# A nanobody against an actinomycete phosphopantetheine-binding protein

How does a binder grip a surface where oily and charged side chains lie side by side? This site, on a phosphopantetheine-binding protein from Actinomycetes, mixes valine, proline, leucine and alanine with arginines and acidic residues. Covering nonpolar groups frees them from water, which is generally favorable, while covering a charge is costly unless it finds a partner. A nanobody has to manage both at once.

Target sequence: MSVEELARLVAGVWAELLGVEVGVDDDFYGLGGHSLIAVRTAARLRAELGLRVPVRVIMENPTPNALAALLADAVASAAR

Starting nanobody: EVQLVESGGGLVQAGGSLRLSCVASGILVRDRDLAWYRQPPGNERDWVATIFHRHTFYADSVKGRFTVSRDNAKNTLYLQMNSLEPEDTATYYCWDDNEEIWGQGTLVTVSS

Predicted starting complex, target first:
């Protein structure tokens, strides 16, 4: 998946969990995100991508674009 | 069975350096999302650093002073701690996010 596709996936997940529209540069915390939402995000990423992502990593990359860049690299690493 | 064993703690003077080790068995550290946490005396356990694939993340209070790394040949996670401050005094724990297990901890005391 491209970074752009992953960013849209993350934004979609956060939109569902937070109940608002989420742009790919919107800040997770500014939208009402917190650790419980990050836990649910981790569960969705595991279900959608088969990728285990620590909650702390999600909290440290709080825009869809930032998290997507990290996830794209992690997916490429795992496939190798 | 998975085990994590921390070592390398001790007494060090402010401004000094110390390297902690977390030796793993039952898993390969190259394949795991691993972290360091610390528990200052009388306080909650605080996040220090995480290694996720080839990326590292740090708490603001330790950025620029601490470095987390893997040594795959020794199956060991390291925490290099430089420019230590008395506020770094804590028991340091290794955490495997995949197995959700802790090590037993190693005490670091930084004296002024």
């Amino acid at each position: 998946m491209s970074v752009e596709e992953l960013a849209r996936l993350v934004a979609g997940v956060w939109a569902e969990l937070l109940g608002v529209e989420v742009g790919v540069d919107d800040d997770f915390y500014g939208l009402g995100g917190h650790s419980l939402i990050a836990v649910r995000t981790a569960a969705r990423l595991r279900a959608e991508l088969g990728l285990r992502v620590p909650v702390r990593v999600i909290m440290e990359n709080p825009t869809p674009n930032a998290l997507a860049a990290l996830l794209a690299d992690a997916v490429a690493s795992a496939a190798r | 069975e998975v085990q994590l064993v921390e070592s390398g703690g001790g007494l060090v003077q402010a401004g000094g350096s110390l390297r902690l080790s977390c030796v793993a068995s039952g898993i390969l550290v190259r394949d795991r999302d691993l972290a360091w946490y610390r528990q200052p005396p009388g306080n909650e356990r605080d996040w220090v650093a995480t290694i996720f694939h080839r990326h590292t993340f740090y708490a603001d209070s330790v950025k620029g002073r601490f470095t987390v790394s893997r040594d795959n040949a020794k199956n060991t996670l390291y925490l290099q701690m430089n420019s230590l401050e008395p506020e770094d005094t804590a028991t340091y724990y290794c955490w495997d996010d995949n197995e959700e297990i802790w090590g037993q901890g190693t005490l670091v005391t930084v004296s002024s």

All the structures and binding effects here come from computation, and none has been measured. Residues are numbered sequentially along each chain, without an antibody numbering scheme.

In the starting model, the nanobody's CDR2 loop lies against a helical face of the target. Binder Phe52 touches target Val53, Pro54, Val57 and Ala74, while binder Phe57 covers target Val57, Glu60 and Leu70. Between them in sequence, His53, Arg54 and His55 reach the target's Ala74, Asp73 and Leu70. The binder's Asp33, Asp97 and Asn98 meet the target loop carrying Arg52 and Pro54, and framework Trp47 rests against target Arg56 and Glu60.

Each variant is compared with the baseline, meaning the best design so far. Mutations are always in the binder.

## The CDR3 contact

Q: What happens with Asn98Lys, which puts a long, positive side chain in CDR3?

A: Predicted affinity rises, and this variant becomes the baseline. Asparagine lies against target Arg52, and lysine does the same, so the contacts do not explain the gain. Two positive residues might seem poor neighbors, but lysine is flexible and could lay its carbon chain along the arginine while turning its charge toward water.

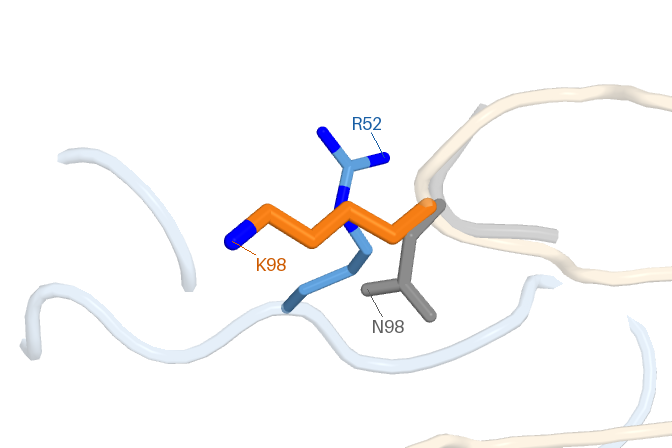
Asn98Lys beside target Arg52, with the old side chain in gray, the new one in orange and the target in blue. Each close-up shows one of several predicted models, with close polar atoms joined by dashes; the text follows the consensus of the predictions, so the two can differ.

## CDR2 and the helical face

Q: How does His55Ser fare, trading a CDR2 ring for a small hydroxyl group?

A: It is inferior by the score, so histidine stays. The ring sits against target Leu70, whereas serine only grazes it. A short, polar side chain probably makes a poor cover for a leucine, though this variant alone cannot separate size from polarity.

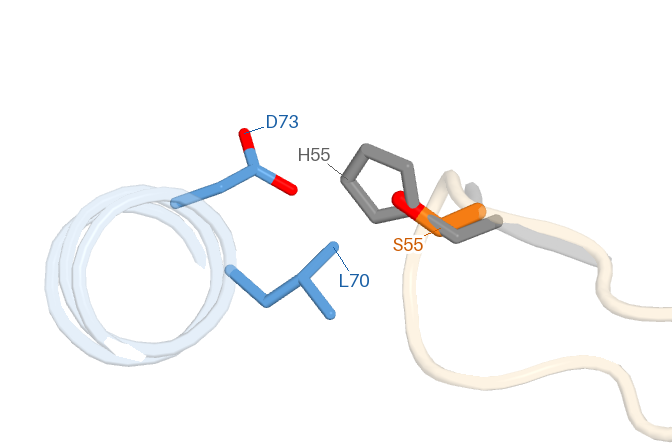
His55Ser with target Leu70 and Asp73.

Q: Does the hydroxyl added by Phe57Tyr, further along CDR2, change anything?

A: Predicted affinity falls sharply, and the mutation is dropped. Phenylalanine touches target Val57, Glu60, Asn61 and Leu70. Tyrosine keeps Val57 and Glu60 and forms a hydrogen bond to Asn61, but leaves Leu70, which binder Phe52 now contacts. The hydroxyl may draw the ring out of a better nonpolar fit. A new hydrogen bond need not be a net gain, since both partners must give up water to make it.

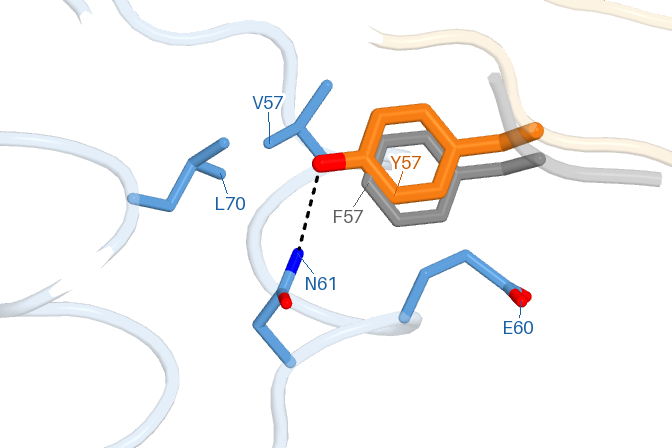
Phe57Tyr among target Val57, Glu60, Asn61 and Leu70.

Q: And Phe57Met, which replaces that ring with a flexible chain?

A: This variant is superior by the score, and Met57 joins Lys98 in the baseline. Methionine keeps target Val57, Glu60 and Leu70, giving up only Asn61. Nearby, binder Phe52 gains Leu70 and binder His55 settles against target Asp73. A pliable, nonpolar side chain plausibly lets the whole loop seat better. Phe52 also reaches Leu70 in the tyrosine variant, so that contact alone cannot account for the improvement.

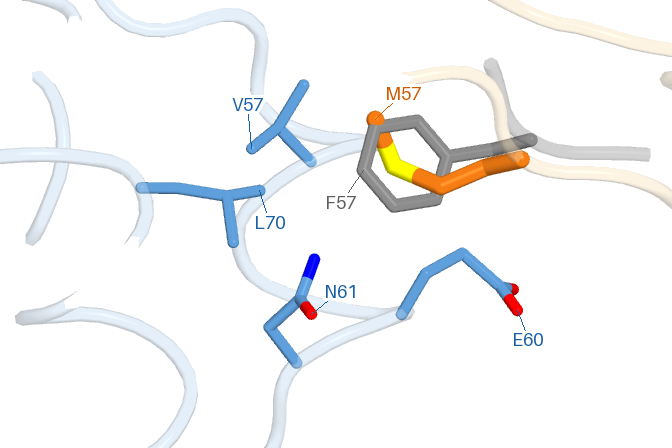
Phe57Met with target Val57, Glu60, Asn61 and Leu70.

## CDR3 and the target's loop

Q: What follows from Asp97Val, a change from acidic to nonpolar in CDR3?

A: Predicted affinity falls steeply, and aspartate is kept. In the baseline, Asp97 forms a salt bridge and a backbone hydrogen bond with target Arg52, and it also touches Pro54. The valine variant has no reliable modelled pose, so its contacts are unknown. Valine cannot pair with arginine's charge, which is a likely source of the loss.

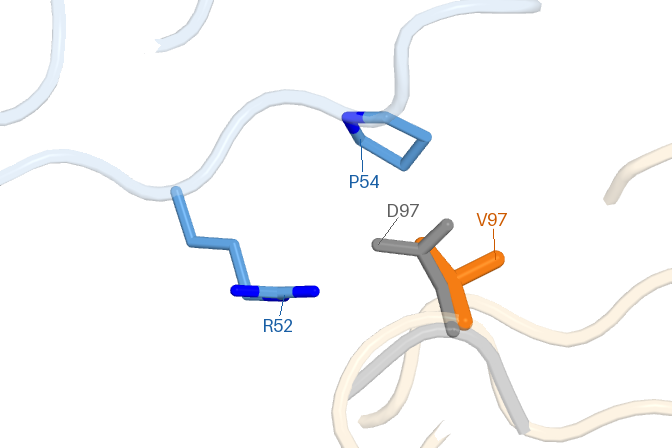
Asp97Val laid onto the baseline pose, with target Arg52 and Pro54.

Q: How about Asp97Ser, which leaves the position small and polar?

A: By the score it is far inferior, and the baseline stands. Serine still touches target Pro54, but both the salt bridge and the backbone hydrogen bond with Arg52 disappear. Polarity and contact with the proline are apparently not enough.

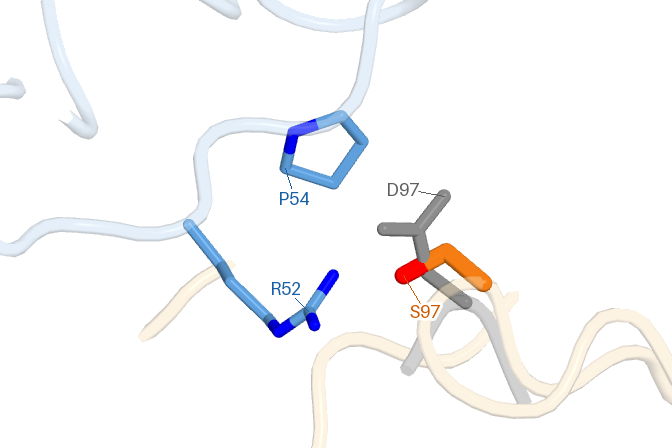
Asp97Ser next to target Arg52 and Pro54.

## The base of CDR2

Q: Thr50Trp places a large aromatic group at the start of CDR2. What is the result?

A: There is a large fall in predicted affinity, so threonine remains. Thr50 only brushes target Arg56 and Val57, which could suggest a gap to fill. With tryptophan, however, the complex cannot be modelled with confidence. The space may be too small for an indole ring, as light contact is no guarantee of spare room.

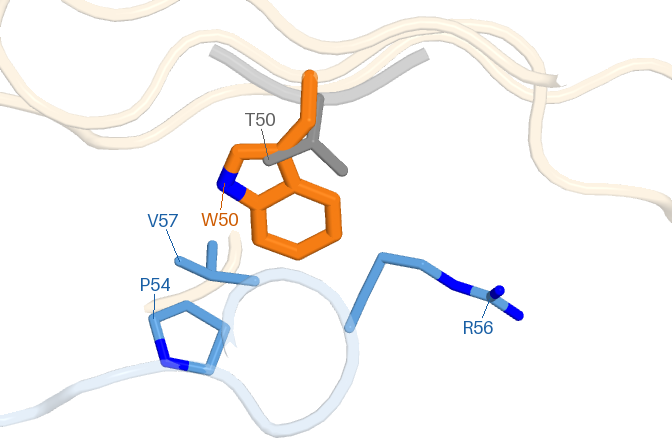
Thr50Trp near target Pro54, Arg56 and Val57.

Q: What about the slimmer, charged side chain of Thr50Arg?

A: It too is far inferior by the score and is set aside. No dependable pose emerges to show what replaces threonine's slight contacts. Arginine is much longer than threonine and would bring a positive charge near target Arg56, so crowding and repulsion are both possible causes.

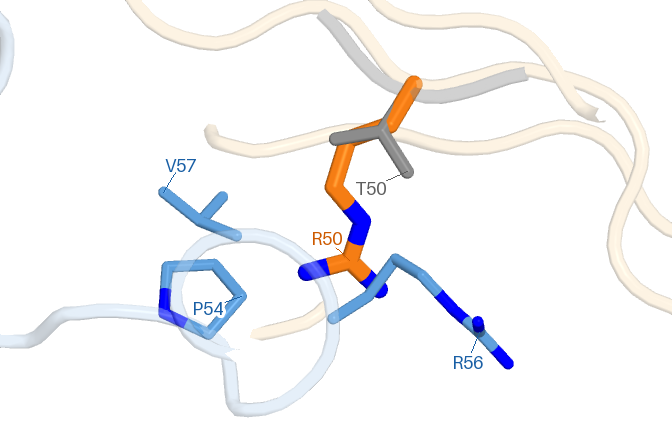
Thr50Arg superimposed on the baseline pose, with target Pro54, Arg56 and Val57.

## Around the target's Arg52 and Pro54

Q: Asp97Glu keeps the negative charge and adds one carbon. How does it compare?

A: Predicted affinity falls a long way, and Asp97 stays. Glutamate holds on to target Pro54 but makes neither of aspartate's bonds with Arg52. This suggests that reach matters along with charge, because the longer chain may carry the carboxylate past the spot where it can meet the arginine.

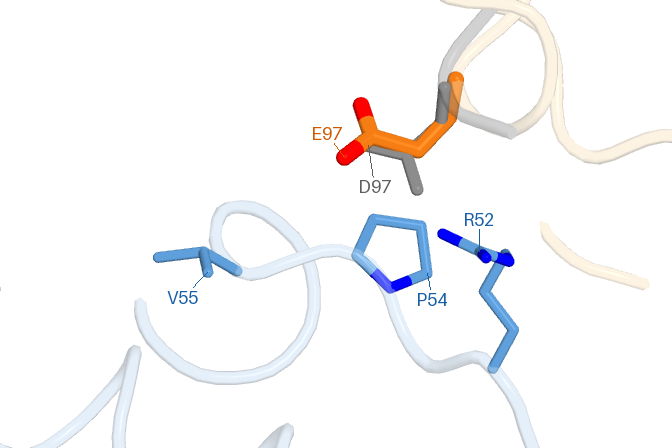
Asp97Glu with target Arg52, Pro54 and Val55.

Q: What does Phe52Leu do, swapping one nonpolar CDR2 side chain for another?

A: The variant is much inferior by the score and is discarded. The baseline's phenylalanine spans target Val53, Pro54, Val57, Leu70 and Ala74, bridging the loop and the helical face. With leucine, the placement of the binder becomes uncertain. A smaller, branched side chain probably cannot cover this patch as a broad, flat ring does.

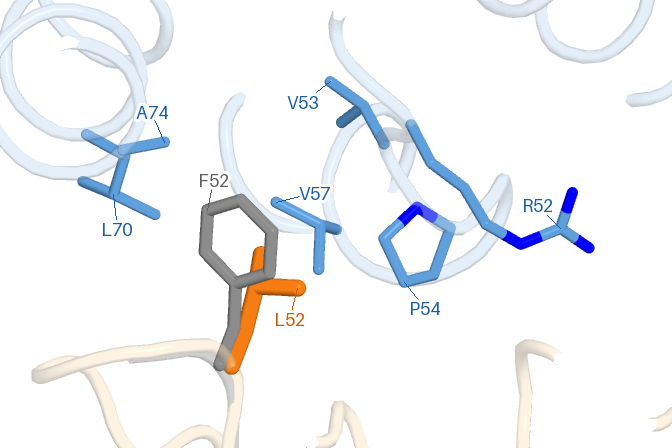
Phe52Leu laid onto the baseline pose, among target Arg52, Val53, Pro54, Val57, Leu70 and Ala74.

Q: What comes of Asp33Trp, which brings a large ring into CDR1?

A: Predicted affinity falls heavily, and the baseline keeps Asp33. Aspartate touches only target Pro54. Tryptophan reaches Pro54, Val57 and Leu70 and forms a hydrogen bond to the backbone of target Arg52. Meanwhile, binder Phe52 loses Val53, Pro54 and Val57. The new ring appears to compete for the same patch, gaining its contacts at the expense of a better-fitting neighbor.

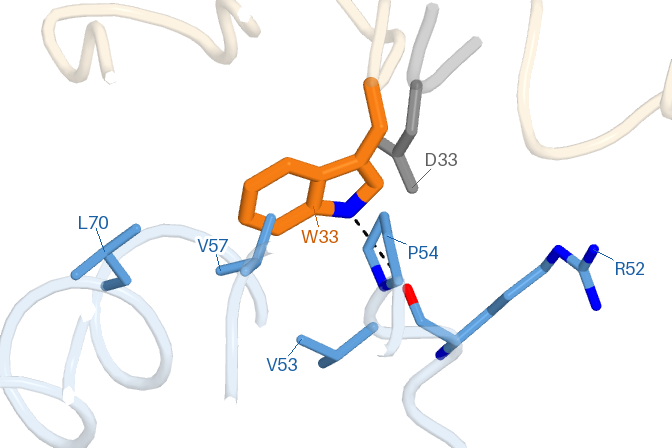
Asp33Trp with target Arg52, Val53, Pro54, Val57 and Leu70.

Q: Where does Asp97Gln, with its neutral amide in CDR3, leave the design?

A: It comes out far inferior by the score and is not carried forward. Glutamine touches target Pro54 but loses the salt bridge and backbone hydrogen bond with Arg52. Binder Asp33 also slips off Pro54. Although an amide can form hydrogen bonds, this one has neither aspartate's charge nor its length, and the disturbance seems to spread to CDR1.

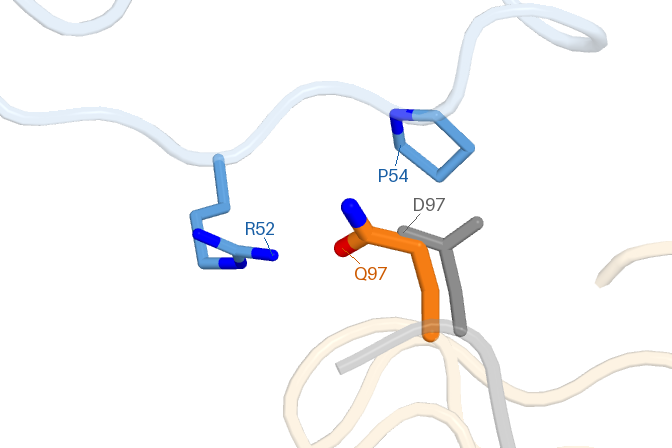
Asp97Gln beside target Arg52 and Pro54.

## The CDR2 turn

Q: What is the effect of His55Ala, which leaves just a methyl group on this turn?

A: Predicted affinity rises, and Ala55 enters the baseline alongside Met57 and Lys98. Histidine contacts target Leu70 and Asp73, with a hydrogen bond to the latter. Alanine keeps only Leu70, and binder Met57 loses target Glu60, so the contacts offer no direct explanation for the gain.

Serine, tried on an earlier baseline, is similarly small but hardly touches Leu70. One reading that fits both variants is that a nonpolar touch on the leucine matters more than bulk or a bond to Asp73.

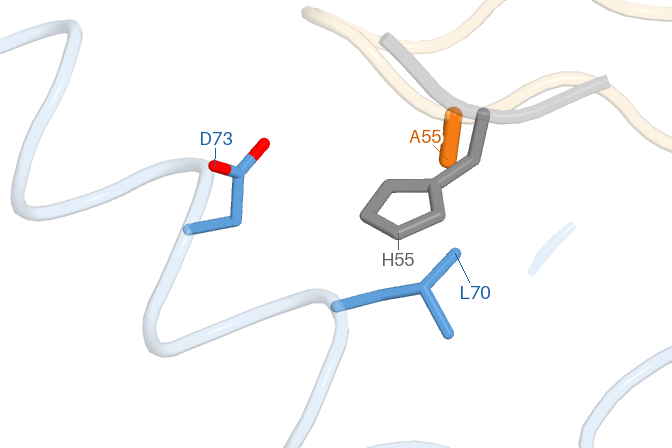
His55Ala with target Leu70 and Asp73.

## Charge in CDR3

Q: What happens when Lys98Asp reverses the charge at this CDR3 position?

A: The variant is inferior by the score, so lysine stays. Aspartate keeps the contact with target Arg52 and adds a salt bridge to it, while binder Met57 regains target Glu60. Elsewhere, binder His53 loses its hydrogen bond to target Ser77, and binder Arg54 no longer lies as snugly against target Asp73. Binder Asp97 already pairs with Arg52 in the baseline, so a second acid may add little while shifting CDR2 from its seat.

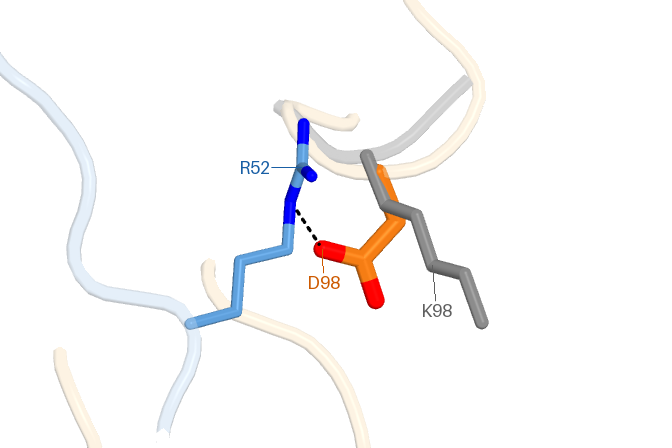
Lys98Asp next to target Arg52.

## The nonpolar patch and its borders

Q: How does a short acid fare at the base of CDR2, in Thr50Asp?

A: Predicted affinity falls markedly, and Thr50 is retained. Threonine's light contacts are with target Arg56 and Val57, and an acid might in principle pair with that arginine. Yet the variant yields no trustworthy pose. Since aspartate is close to threonine in size, bulk cannot explain every loss here. Burying a charge beside Val57 may also be costly.

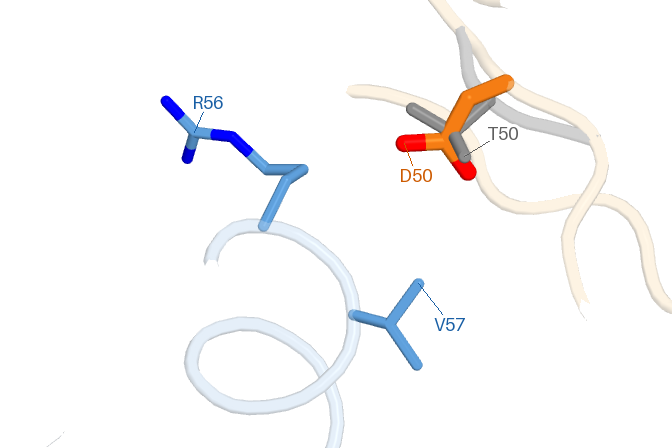
Thr50Asp placed on the baseline pose, with target Arg56 and Val57.

Q: What does Phe52Ser bring, with a small polar group in place of this CDR2 ring?

A: It is far inferior by the score, and phenylalanine stays. The model cannot place this variant with any certainty. Serine would presumably leave target Val53, Pro54, Val57, Leu70 and Ala74 largely uncovered. Together with the leucine result, this points to a need for a large nonpolar surface.

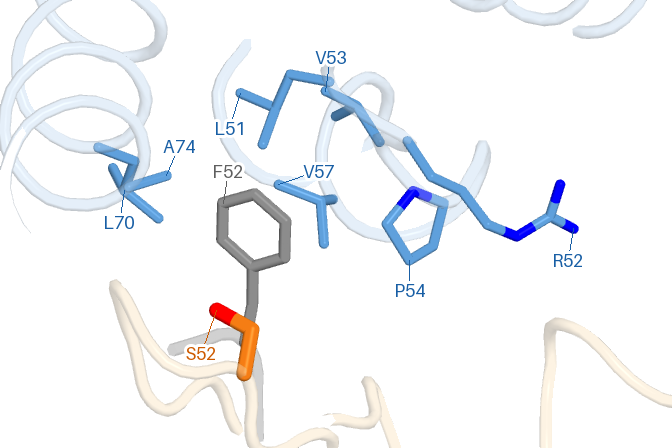
Phe52Ser laid onto the baseline pose, with target Leu51, Arg52, Val53, Pro54, Val57, Leu70 and Ala74.

Q: And Asp97Thr, which offers a short, branched, polar side chain in CDR3?

A: Predicted affinity falls by a wide margin, leaving the baseline unchanged. No reliable pose shows whether threonine keeps target Pro54, and it has no charge for a salt bridge with Arg52. The results for valine, serine, glutamate, glutamine and threonine all fit a position that needs a negative charge at aspartate's particular reach.

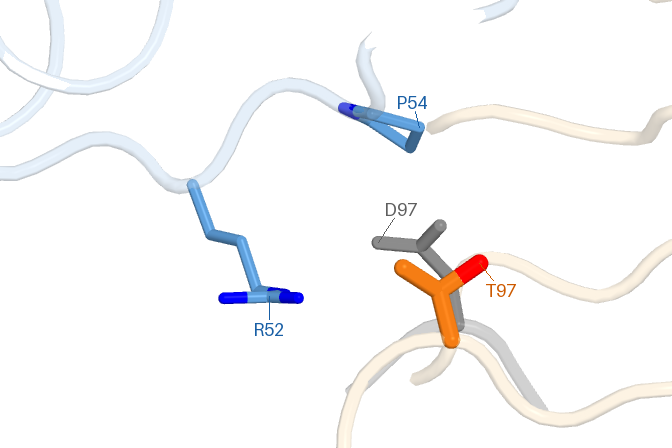
Asp97Thr superimposed on the baseline pose, with target Arg52 and Pro54.

## The interface as a whole

The best design is His55Ala + Phe57Met + Asn98Lys. Its predicted affinity is far above that of the starting nanobody, and its interface is modelled with confidence.

Final nanobody: EVQLVESGGGLVQAGGSLRLSCVASGILVRDRDLAWYRQPPGNERDWVATIFHRATMYADSVKGRFTVSRDNAKNTLYLQMNSLEPEDTATYYCWDDKEEIWGQGTLVTVSS

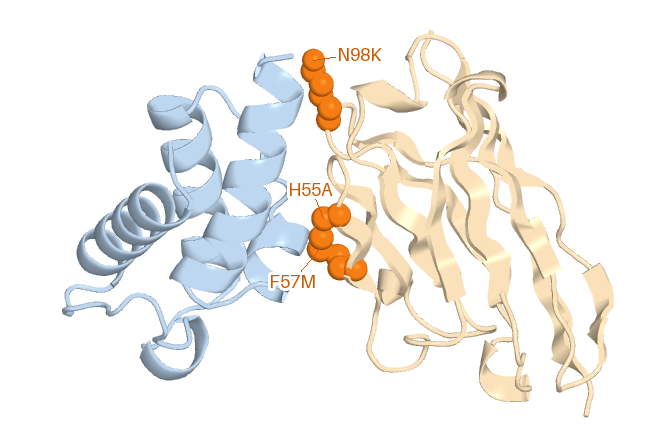
The whole final complex, with the target in pale blue, the binder in pale orange and the side chains that differ from the start as orange spheres.

What does this target want from a binder? The predictions favor two anchors. One is a broad aromatic ring, Phe52, over the target's Val53, Pro54, Val57, Leu70 and Ala74. The other is a short acid, Asp97, paired with target Arg52. Every replacement tried at either position brings a large predicted loss.

Around these anchors, the predictions favor a small nonpolar residue at binder position 55 against target Leu70, a flexible nonpolar one at 57 against target Val57, and lysine over asparagine or aspartate at 98. Binder Trp47, His53 and Arg54 also contact the target, the last through a salt bridge with Asp73 despite the like charge of nearby target Arg80, but no variant tests their importance.

The models argue against bulk or charge at binder position 50, a large ring at 33 that competes with Phe52, and hydroxyl groups at 55 or 57. Above all, they favor leaving the anchors and the seating of CDR2 intact over adding a hydrogen bond or salt bridge that disturbs them.